# Minibinder replacements against a DUF551 domain-containing protein

The target is a DUF551 domain-containing protein from Elizabethkingia.

Target sequence: MKRLEQLYTEMKSEIPFVVNEELKPYILELAQIYAREVAKASLERAKKELVKSCKDVLPTTYRTGIWDGKNSDVVIAISKSGKYHVAFFNDGFMDGEKFECWYDENEYLIEEEITHWMELDYFKESITNESNITLL

Starting binder sequence: MSRRERRIRRALREIAQVQARTRANLAAARRMFRAGRISEETYVLLVEYTLRRFGRAIRLILRQLQ

Here is the predicted structure of the unmutated complex.
């Protein structure tokens, strides 16, 4: 990311009038406040785009050594109440009958209705981006 | 403590964990059914699935002791 000092210098070179240097620290502070607000809004939009509805798509499943059925990779599952779970989806199969359920990472059944989910890597990325924004 | 004693103690801890998880999952399935979140057919499938996973987990733990 470019330093605000470099951007200030570039902006000054393109303006047809002289900037009062006593205003520089206030201009940089305002620019930093704006950058944080824009980044925060962009992050919130990205979170909405990365969150998937279970009505639209479920996590991809594959055989993972469980006797019957297929499991997804670990994802972030979001319940109807808005609670976050580190979980995996189970596309289960018993005696010719299919069923679907969610387990937490320790294989405990999640009894809440899971309505949304996101990839674990995307969730980790969103946390990291918030930390980087804070450093600005 | 001998190597055999450590393996037996580990196996007992793993069995206890599997038992606790099984009891919790059966209780969770029952609560889901009573709340109307799953059908009776789905509830029966979850119970059978949970019990089969229990049996498999116990057999694997016991095999590691041989």
């Amino acid at each position: 990311m470019k330093r605000l000092e470099q951007l200030y210098t570039e902006m000054k070179s393109e303006i047809p009038f002289v900037v009062n240097e006593e205003l520089k620290p206030y201009i940089l502070e305002l620019a930093q406040i704006y950058a944080r607000e824009v980044a925060k809004a962009s992050l919130e939009r990205a979170k909405k785009e990365l969150v998937k509805s279970c009505k639209d798509v479920l996590p991809t499943t594959y055989r993972t050594g469980i006797w019957d059925g297929k499991n997804s990779d670990v994802v972030i599952a979001i319940s109807k109440s808005g609670k976050y779970h580190v979980a995996f989806f189970n596309d289960g199969f018993m005696d010719g009958e299919k069923f679907e359920c969610w387990y937490d990472e320790n294989e405990y059944l999640i009894e809440e209705e899971i309505t949304h989910w996101m990839e674990l890597d995307y969730f980790k990325e969103s946390i990291t981006n918030e930390s980087n924004i804070t450093l600005l | 403590m001998s190597r055999r004693e450590r393996r037996i103690r580990r196996a007992l801890r793993e069995i206890a964990q599997v038992q606790a998880r099984t009891r919790a999952n059966l209780a969770a399935a029952r609560r889901m059914f009573r709340a109307g979140r799953i059908s009776e057919e789905t509830y029966v499938l979850l119970v059978e699935y949970t019990l089969r996973r229990f049996g498999r987990a116990i057999r694997l733990i016991l095999r590691q002791l041989q």

Every structure and outcome here comes from computational prediction, and none is measured.

## Trial 1: R37H and E48D

The R37H/E48D variant is built from the starting design, the first running best, and is predicted to be by far the weaker binder. Binder R37, in a loop, hydrogen-bonds to the backbone of target E111, which the shorter histidine may not reach. Binder E48, on helix 2, lies near the like charge of target D95, and aspartate keeps that mismatch. The variant has no reliable placement on the target, so its new contacts are unknown.

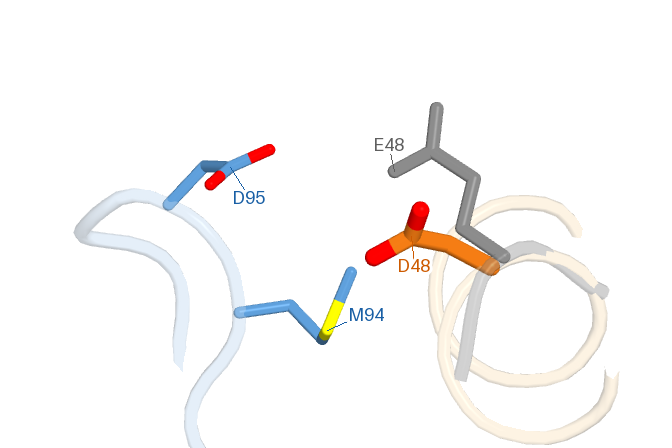
E48D near target M94 and D95, overlaid on the earlier pose, with the old side chain gray, the new one orange and target residues blue. The close-ups each come from a single predicted structure, whose polar contacts are dashed; only those that persist from model to model count as bonds in the text.

## Trial 2: A29L and R31H

Together, A29L and R31H, both on helix 1, are predicted to be highly unfavorable for binding. Binder A29 only grazes target L109, while R31 forms a salt bridge with target E111. Histidine is mostly uncharged at neutral pH and would probably give up that pairing, and leucine may need more room than position 29 offers. With no dependable model of the complex, either could be responsible.

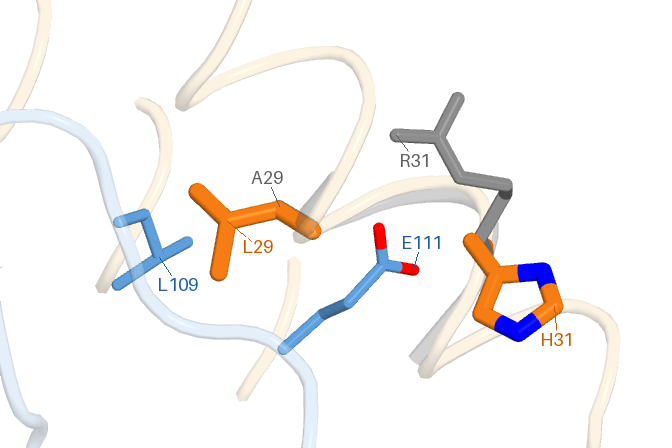
R31H and A29L overlaid on the earlier pose, with target L109 and E111.

## Trial 3: L45I and R56M

Against the running best, the L45I/R56M variant is expected to bind much more weakly. On binder helix 2, L45 rests against target strand residues E97 and F99, and R56 against W67 in a target loop. Isoleucine branches closer to the backbone than leucine and may fit differently, while methionine removes a positive charge facing an acidic surface. The variant finds no convincing binding position.

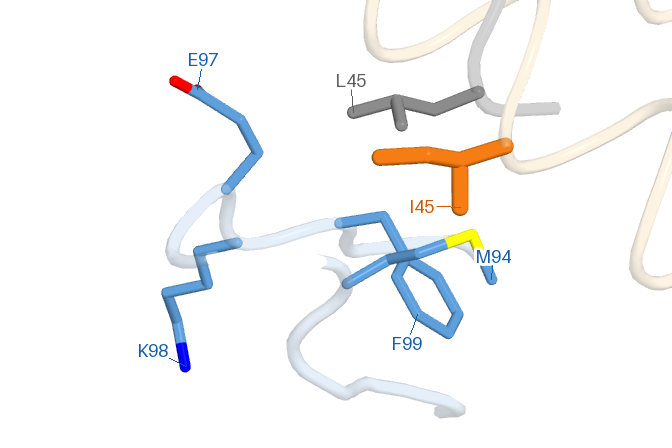
L45I beside target M94, E97, K98 and F99.

## Trial 4: R31E and E48A

Built from the running best, the R31E/E48A variant comes out as a far weaker binder in the prediction, with no trustworthy pose. Alanine at binder position 48 removes the negative charge near target D95, but glutamate at 31 swaps the salt bridge with target E111 for a likely repulsion. The charge reversal is the more plausible cause, though it is not tested alone.

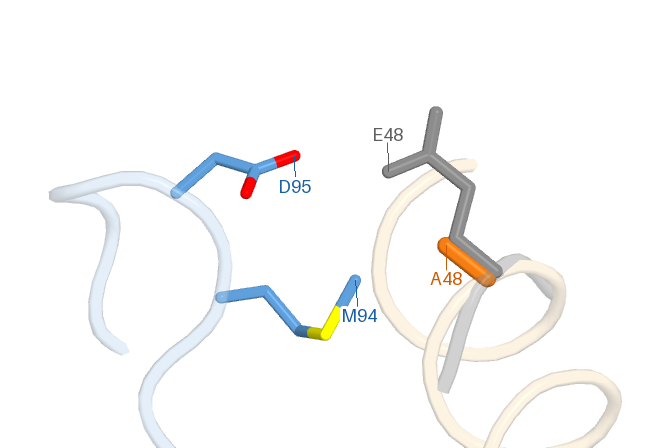
E48A overlaid on the earlier pose, near target M94 and D95.

## Trial 5: R31K, M32Y, Y49F and R52N

The combination of R31K, M32Y, Y49F and R52N is computed to be very unfavorable for binding. On binder helix 1, lysine keeps the charge that R31 offers target E111, but tyrosine puts a rigid ring where flexible M32 fits against L109 and E111.

On helix 2, Y49 lies against target N90, M94, F99 and Y103, and phenylalanine lacks the hydroxyl for its hydrogen bond to N90. R52 touches target W67 and M94 and pairs with D95, a salt bridge that neutral asparagine cannot make. The complex is too uncertain to show which change matters.

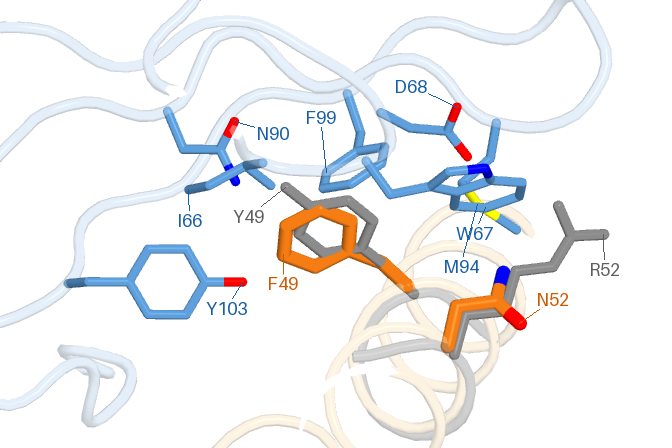
Y49F and R52N overlaid on the earlier pose, among target W67, D68, N90, M94, F99 and Y103.

## Trial 6: E48R and R59E

Compared with the running best, the E48R/R59E variant is predicted to bind tighter. Both positions are on binder helix 2. Where E48 sets a negative charge near target D95, R48 forms a salt bridge with it and also lies against M94. Binder L45 gains contact with M94 too.

Position 59 has no lasting target contact before or after. Turning repulsion into attraction at 48 is therefore the likely explanation, although the replacements are not separated. Both carry forward into the new running best.

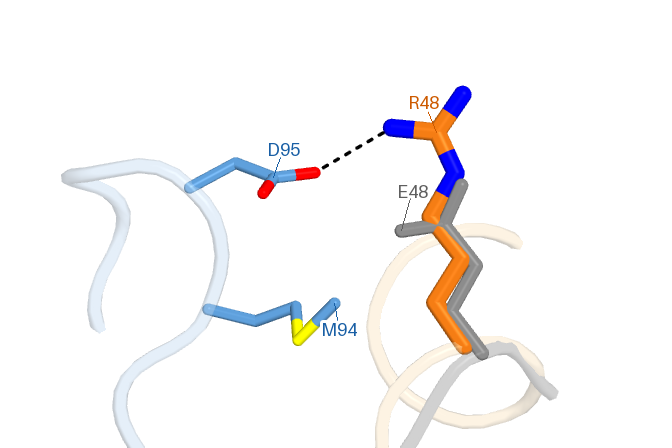
E48R next to target M94 and D95.

## Trial 7: L46A and R52Y

The L46A/R52Y variant, made from the new running best, is modelled as much the weaker binder and cannot be placed with confidence. Binder L46, on helix 2, covers a hydrophobic patch formed by target F99, C101 and L109, which alanine would probably leave underfilled. Binder R52 now touches target M94 and forms a salt bridge with D68, and tyrosine has no charge to sustain that pairing.

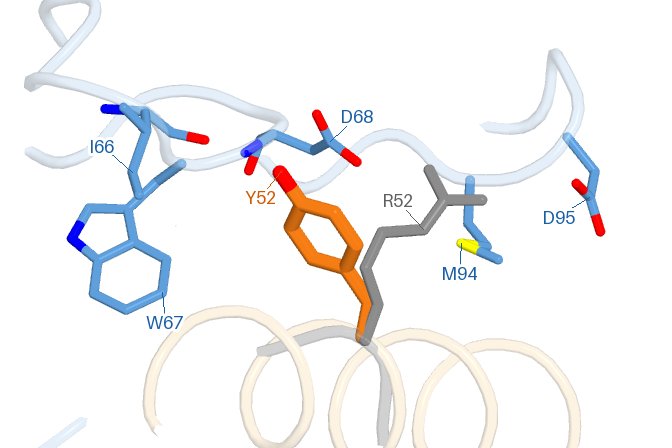
R52Y overlaid on the earlier pose, with target W67, D68, M94 and D95.

## Trial 8: L46W and Y49D

Pairing L46W with Y49D is predicted to be strongly unfavorable for binding. Tryptophan may be too large for the space binder L46 fills against target F99, C101 and L109. Binder Y49 contacts target D68, N90 and F99, with hydrogen bonds to N90 and the D68 backbone. Aspartate removes the ring and would bring a negative charge close to D68. No credible pose emerges to confirm either reading.

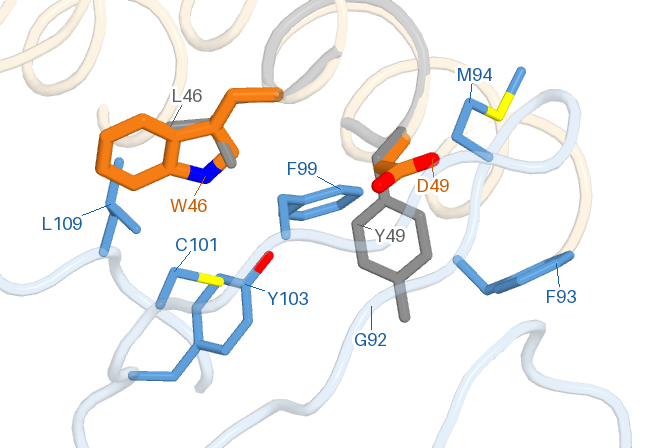
Y49D and L46W overlaid on the earlier pose, near target M94, F99, C101, Y103 and L109.

## Trial 9: L45I and R53Q

Relative to the running best, the L45I/R53Q variant is computed to bind far more weakly, and its position on the target is unresolved. Binder L45 sits against target M94, E97 and F99. R53, also on helix 2, leans on target W67 and Y103 and forms a salt bridge with E107, which glutamine cannot keep. L45I is shared with trial 3, which raises suspicion of it, but each time it has a partner that could explain the result.

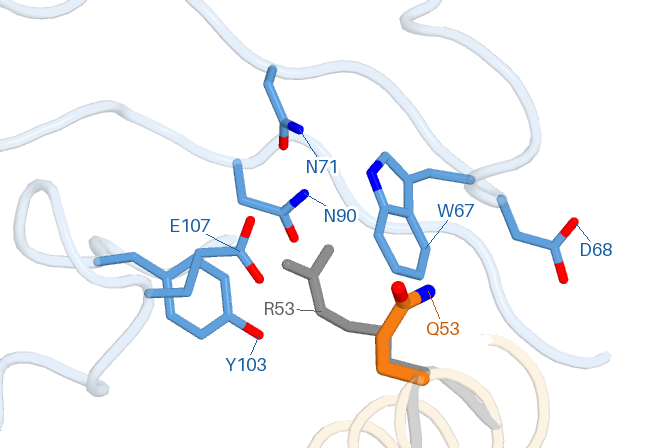
R53Q overlaid on the earlier pose, with target W67, Y103 and E107.

## Trial 10: R37M and L46N

The R37M/L46N variant is derived from the running best and is expected to be a much weaker binder. Binder R37 hydrogen-bonds to the backbone of target E111 and touches E112, and the methionine side chain has no donor for such a bond. Asparagine at binder position 46 would put a polar amide against the hydrophobic patch around target F99. Both are plausible costs, but the modelled complex is unreliable.

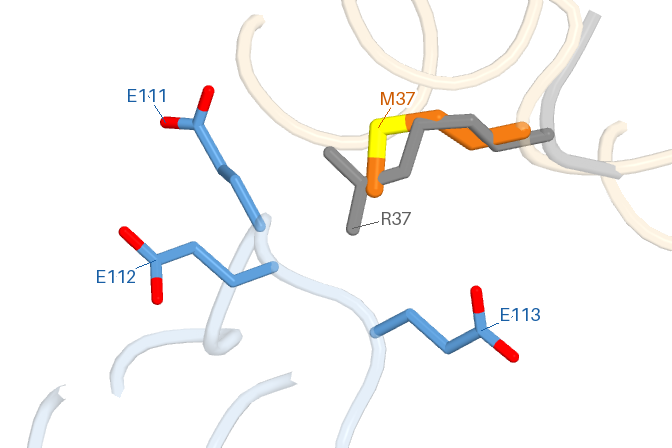
R37M near target E111, E112 and E113.

## Trial 11: R3A, I38V, R53H and F54Y

As a set, R3A, I38V, R53H and F54Y are predicted to be favorable for binding. Binder positions 3 (helix 1), 38 (loop) and 54 (helix 2) make no consistent target contact in either design. H53 gives up the arginine's salt bridge with target E107 and its contact with Y103, keeps W67 and adds I66.

Elsewhere, binder Y49 gains contact with target W67 and trades its backbone hydrogen bond from D68 to G69. R52 gains a salt bridge with D95, and R37 loses its hydrogen bond to E111. The compact histidine ring may let helix 2 settle better against the W67 loop, but no variant isolates it. All four replacements enter the running best.

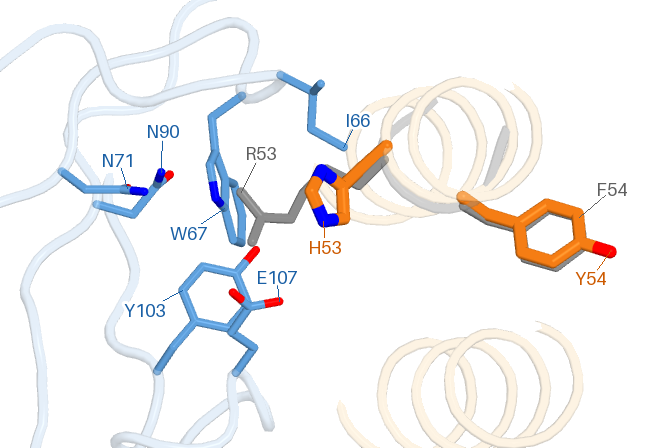
R53H and F54Y, with target I66, W67, Y103 and E107.

## Trial 12: Q19K and Y49S

Set beside the running best, the Q19K/Y49S variant is predicted to bind tighter. Binder position 19, on helix 1, has no persistent target contact with either residue. Y49 spreads across target W67, D68, N90, G92, M94 and F99, hydrogen-bonding to N90 and the G69 backbone. The much smaller S49 touches only D68 and F99, and hydrogen-bonds to D68.

The smaller contact area does not by itself explain the gain. A short hydroxyl side chain may suit D68 and leave it room, or K19 may add general attraction to the acidic target. Both replacements carry forward.

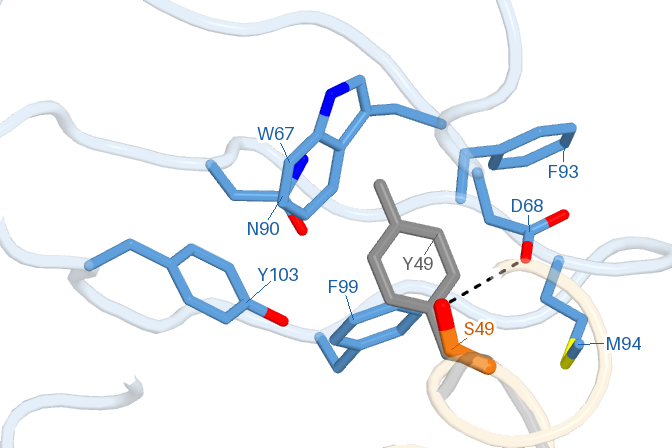
Y49S among target W67, D68, N90, M94, F99 and Y103.

## Trial 13: R21F, N25Y, A28N and R52K

The variant adding R21F, N25Y, A28N and R52K to the running best is modelled as a far weaker binder, without a settled pose. The first three replacements alter the face of binder helix 1 that meets a target loop. R21 lies along target E107 and Y108 and forms a salt bridge with E107. N25 touches Y108 and L109 and hydrogen-bonds to the backbone of E107 and L109, while A28 tucks against L109 and E111.

Aromatic rings at 21 and 25 would likely disrupt the polar contacts, and asparagine may crowd position 28. Lysine at 52 keeps the charge but may span target D68 and D95 less well than arginine.

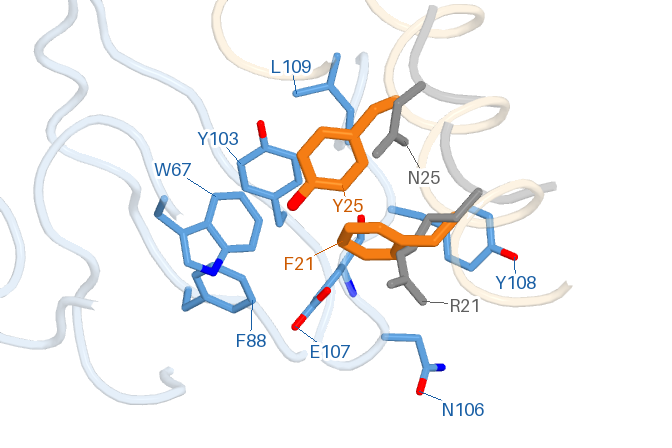
R21F and N25Y overlaid on the earlier pose, beside target E107, Y108 and L109.

## Trial 14: E14Q, R34D, L45F and S49F

Taken together, E14Q, R34D, L45F and S49F are computed to be highly unfavorable for binding. Binder positions 14 and 34, on helix 1, have no stable target contact before or after. F45 keeps the leucine's contacts with target E97 and F99 and adds M94. F49 keeps D68 and F99 and adds W67 and M94, but loses the hydrogen bond to D68.

More contact does not mean better predicted binding here. The neighboring rings may crowd each other or cover D68 without a polar partner, and R34D may weaken the overall charge attraction.

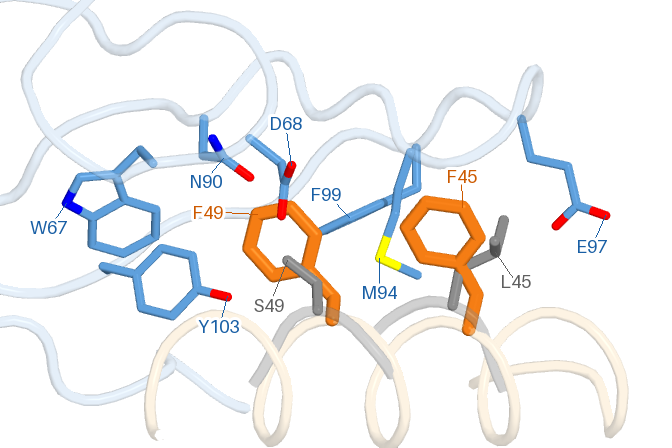
S49F and L45F, with target W67, D68, M94, E97 and F99.

## Trial 15: S2T and R7K

The S2T/R7K variant and the running best are predicted to bind about equally. Binder position 2 is in the N-terminal loop and position 7 is on helix 1, and neither engages the target steadily in either design. Both replacements conserve the side-chain chemistry, which fits the lack of a clear effect. The running best is unchanged.

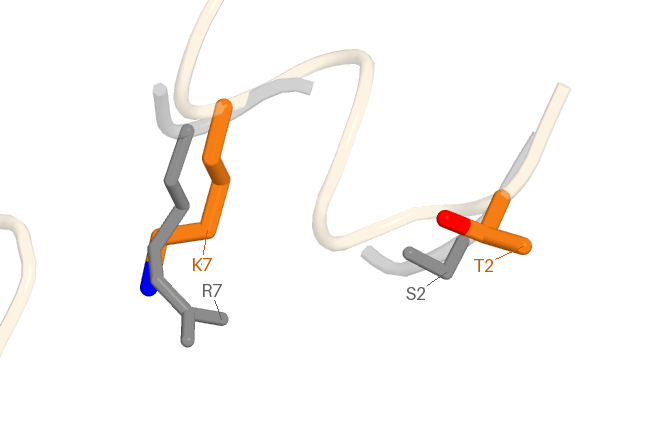
S2T and R7K, with no target residue near enough to be drawn.

## Trial 16: A24L and L45K

Built from the running best, the A24L/L45K variant is predicted to be much the weaker binder. On binder helix 1, L24 touches target Y108 just as A24 does. K45 keeps contact with target E97 and F99, and adds a salt bridge with E97 and a hydrogen bond to the K98 backbone.

These contacts do not account for the decline. Lysine may pay a desolvation cost and cover F99 less well, or leucine may crowd Y108. Neither replacement is kept.

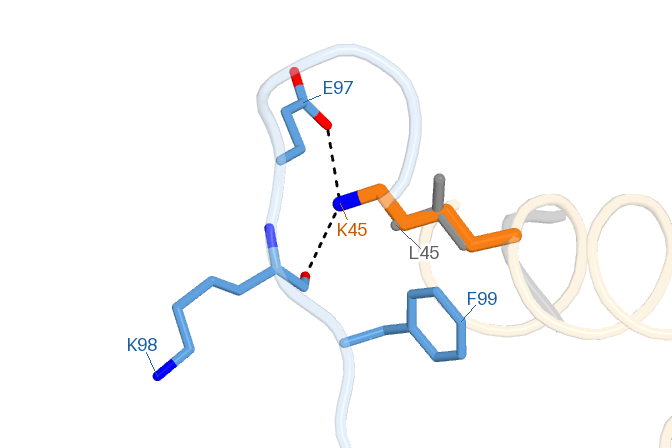
L45K against target E97, K98 and F99.

## The final design and what the target favors

The overall best is the trial 12 design, carrying R3A, Q19K, I38V, E48R, Y49S, R53H, F54Y and R59E. Its interface is modelled with confidence, and its predicted binding is far better than that of the start.

Final binder sequence: MSARERRIRRALREIAQVKARTRANLAAARRMFRAGRVSEETYVLLVRSTLRHYGRAIELILRQLQ

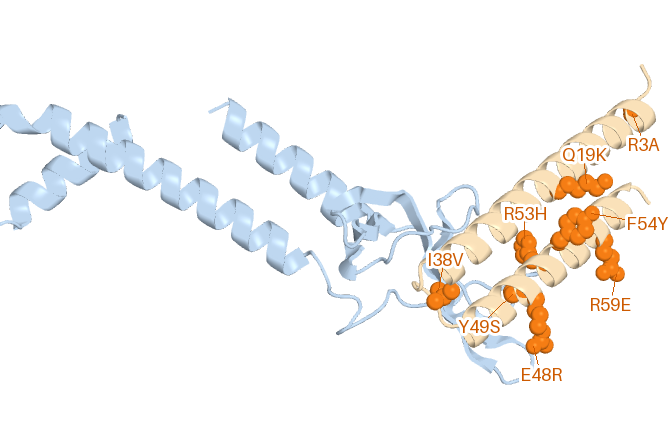
The whole final complex, with the target pale blue, the binder pale orange and side chains that differ from the start as orange spheres.

The predictions favor positive charge facing the target's acidic loops. Binder R21 pairs with target E107, R31 with E111, R48 with D95, R52 with D68 and D95, and R56 with D68. Binder N25 and R37 supply hydrogen bonds to the backbone of the target's E107–E111 loop, while small A24 and A28 and flexible M32 fit along it.

On binder helix 2, the predictions favor leucine at 45 and 46, over the target strand surface around F99. They also favor a small hydroxyl side chain at 49 for target D68, and histidine at 53 against I66 and W67.

They argue against acidic residues at binder positions 31, 48 and 49, against removing the charge at 52, and against changing the size, shape or polarity of the two leucines. Added contacts alone are no guide to predicted affinity. Because every trial combines replacements, these preferences for individual positions remain inferences.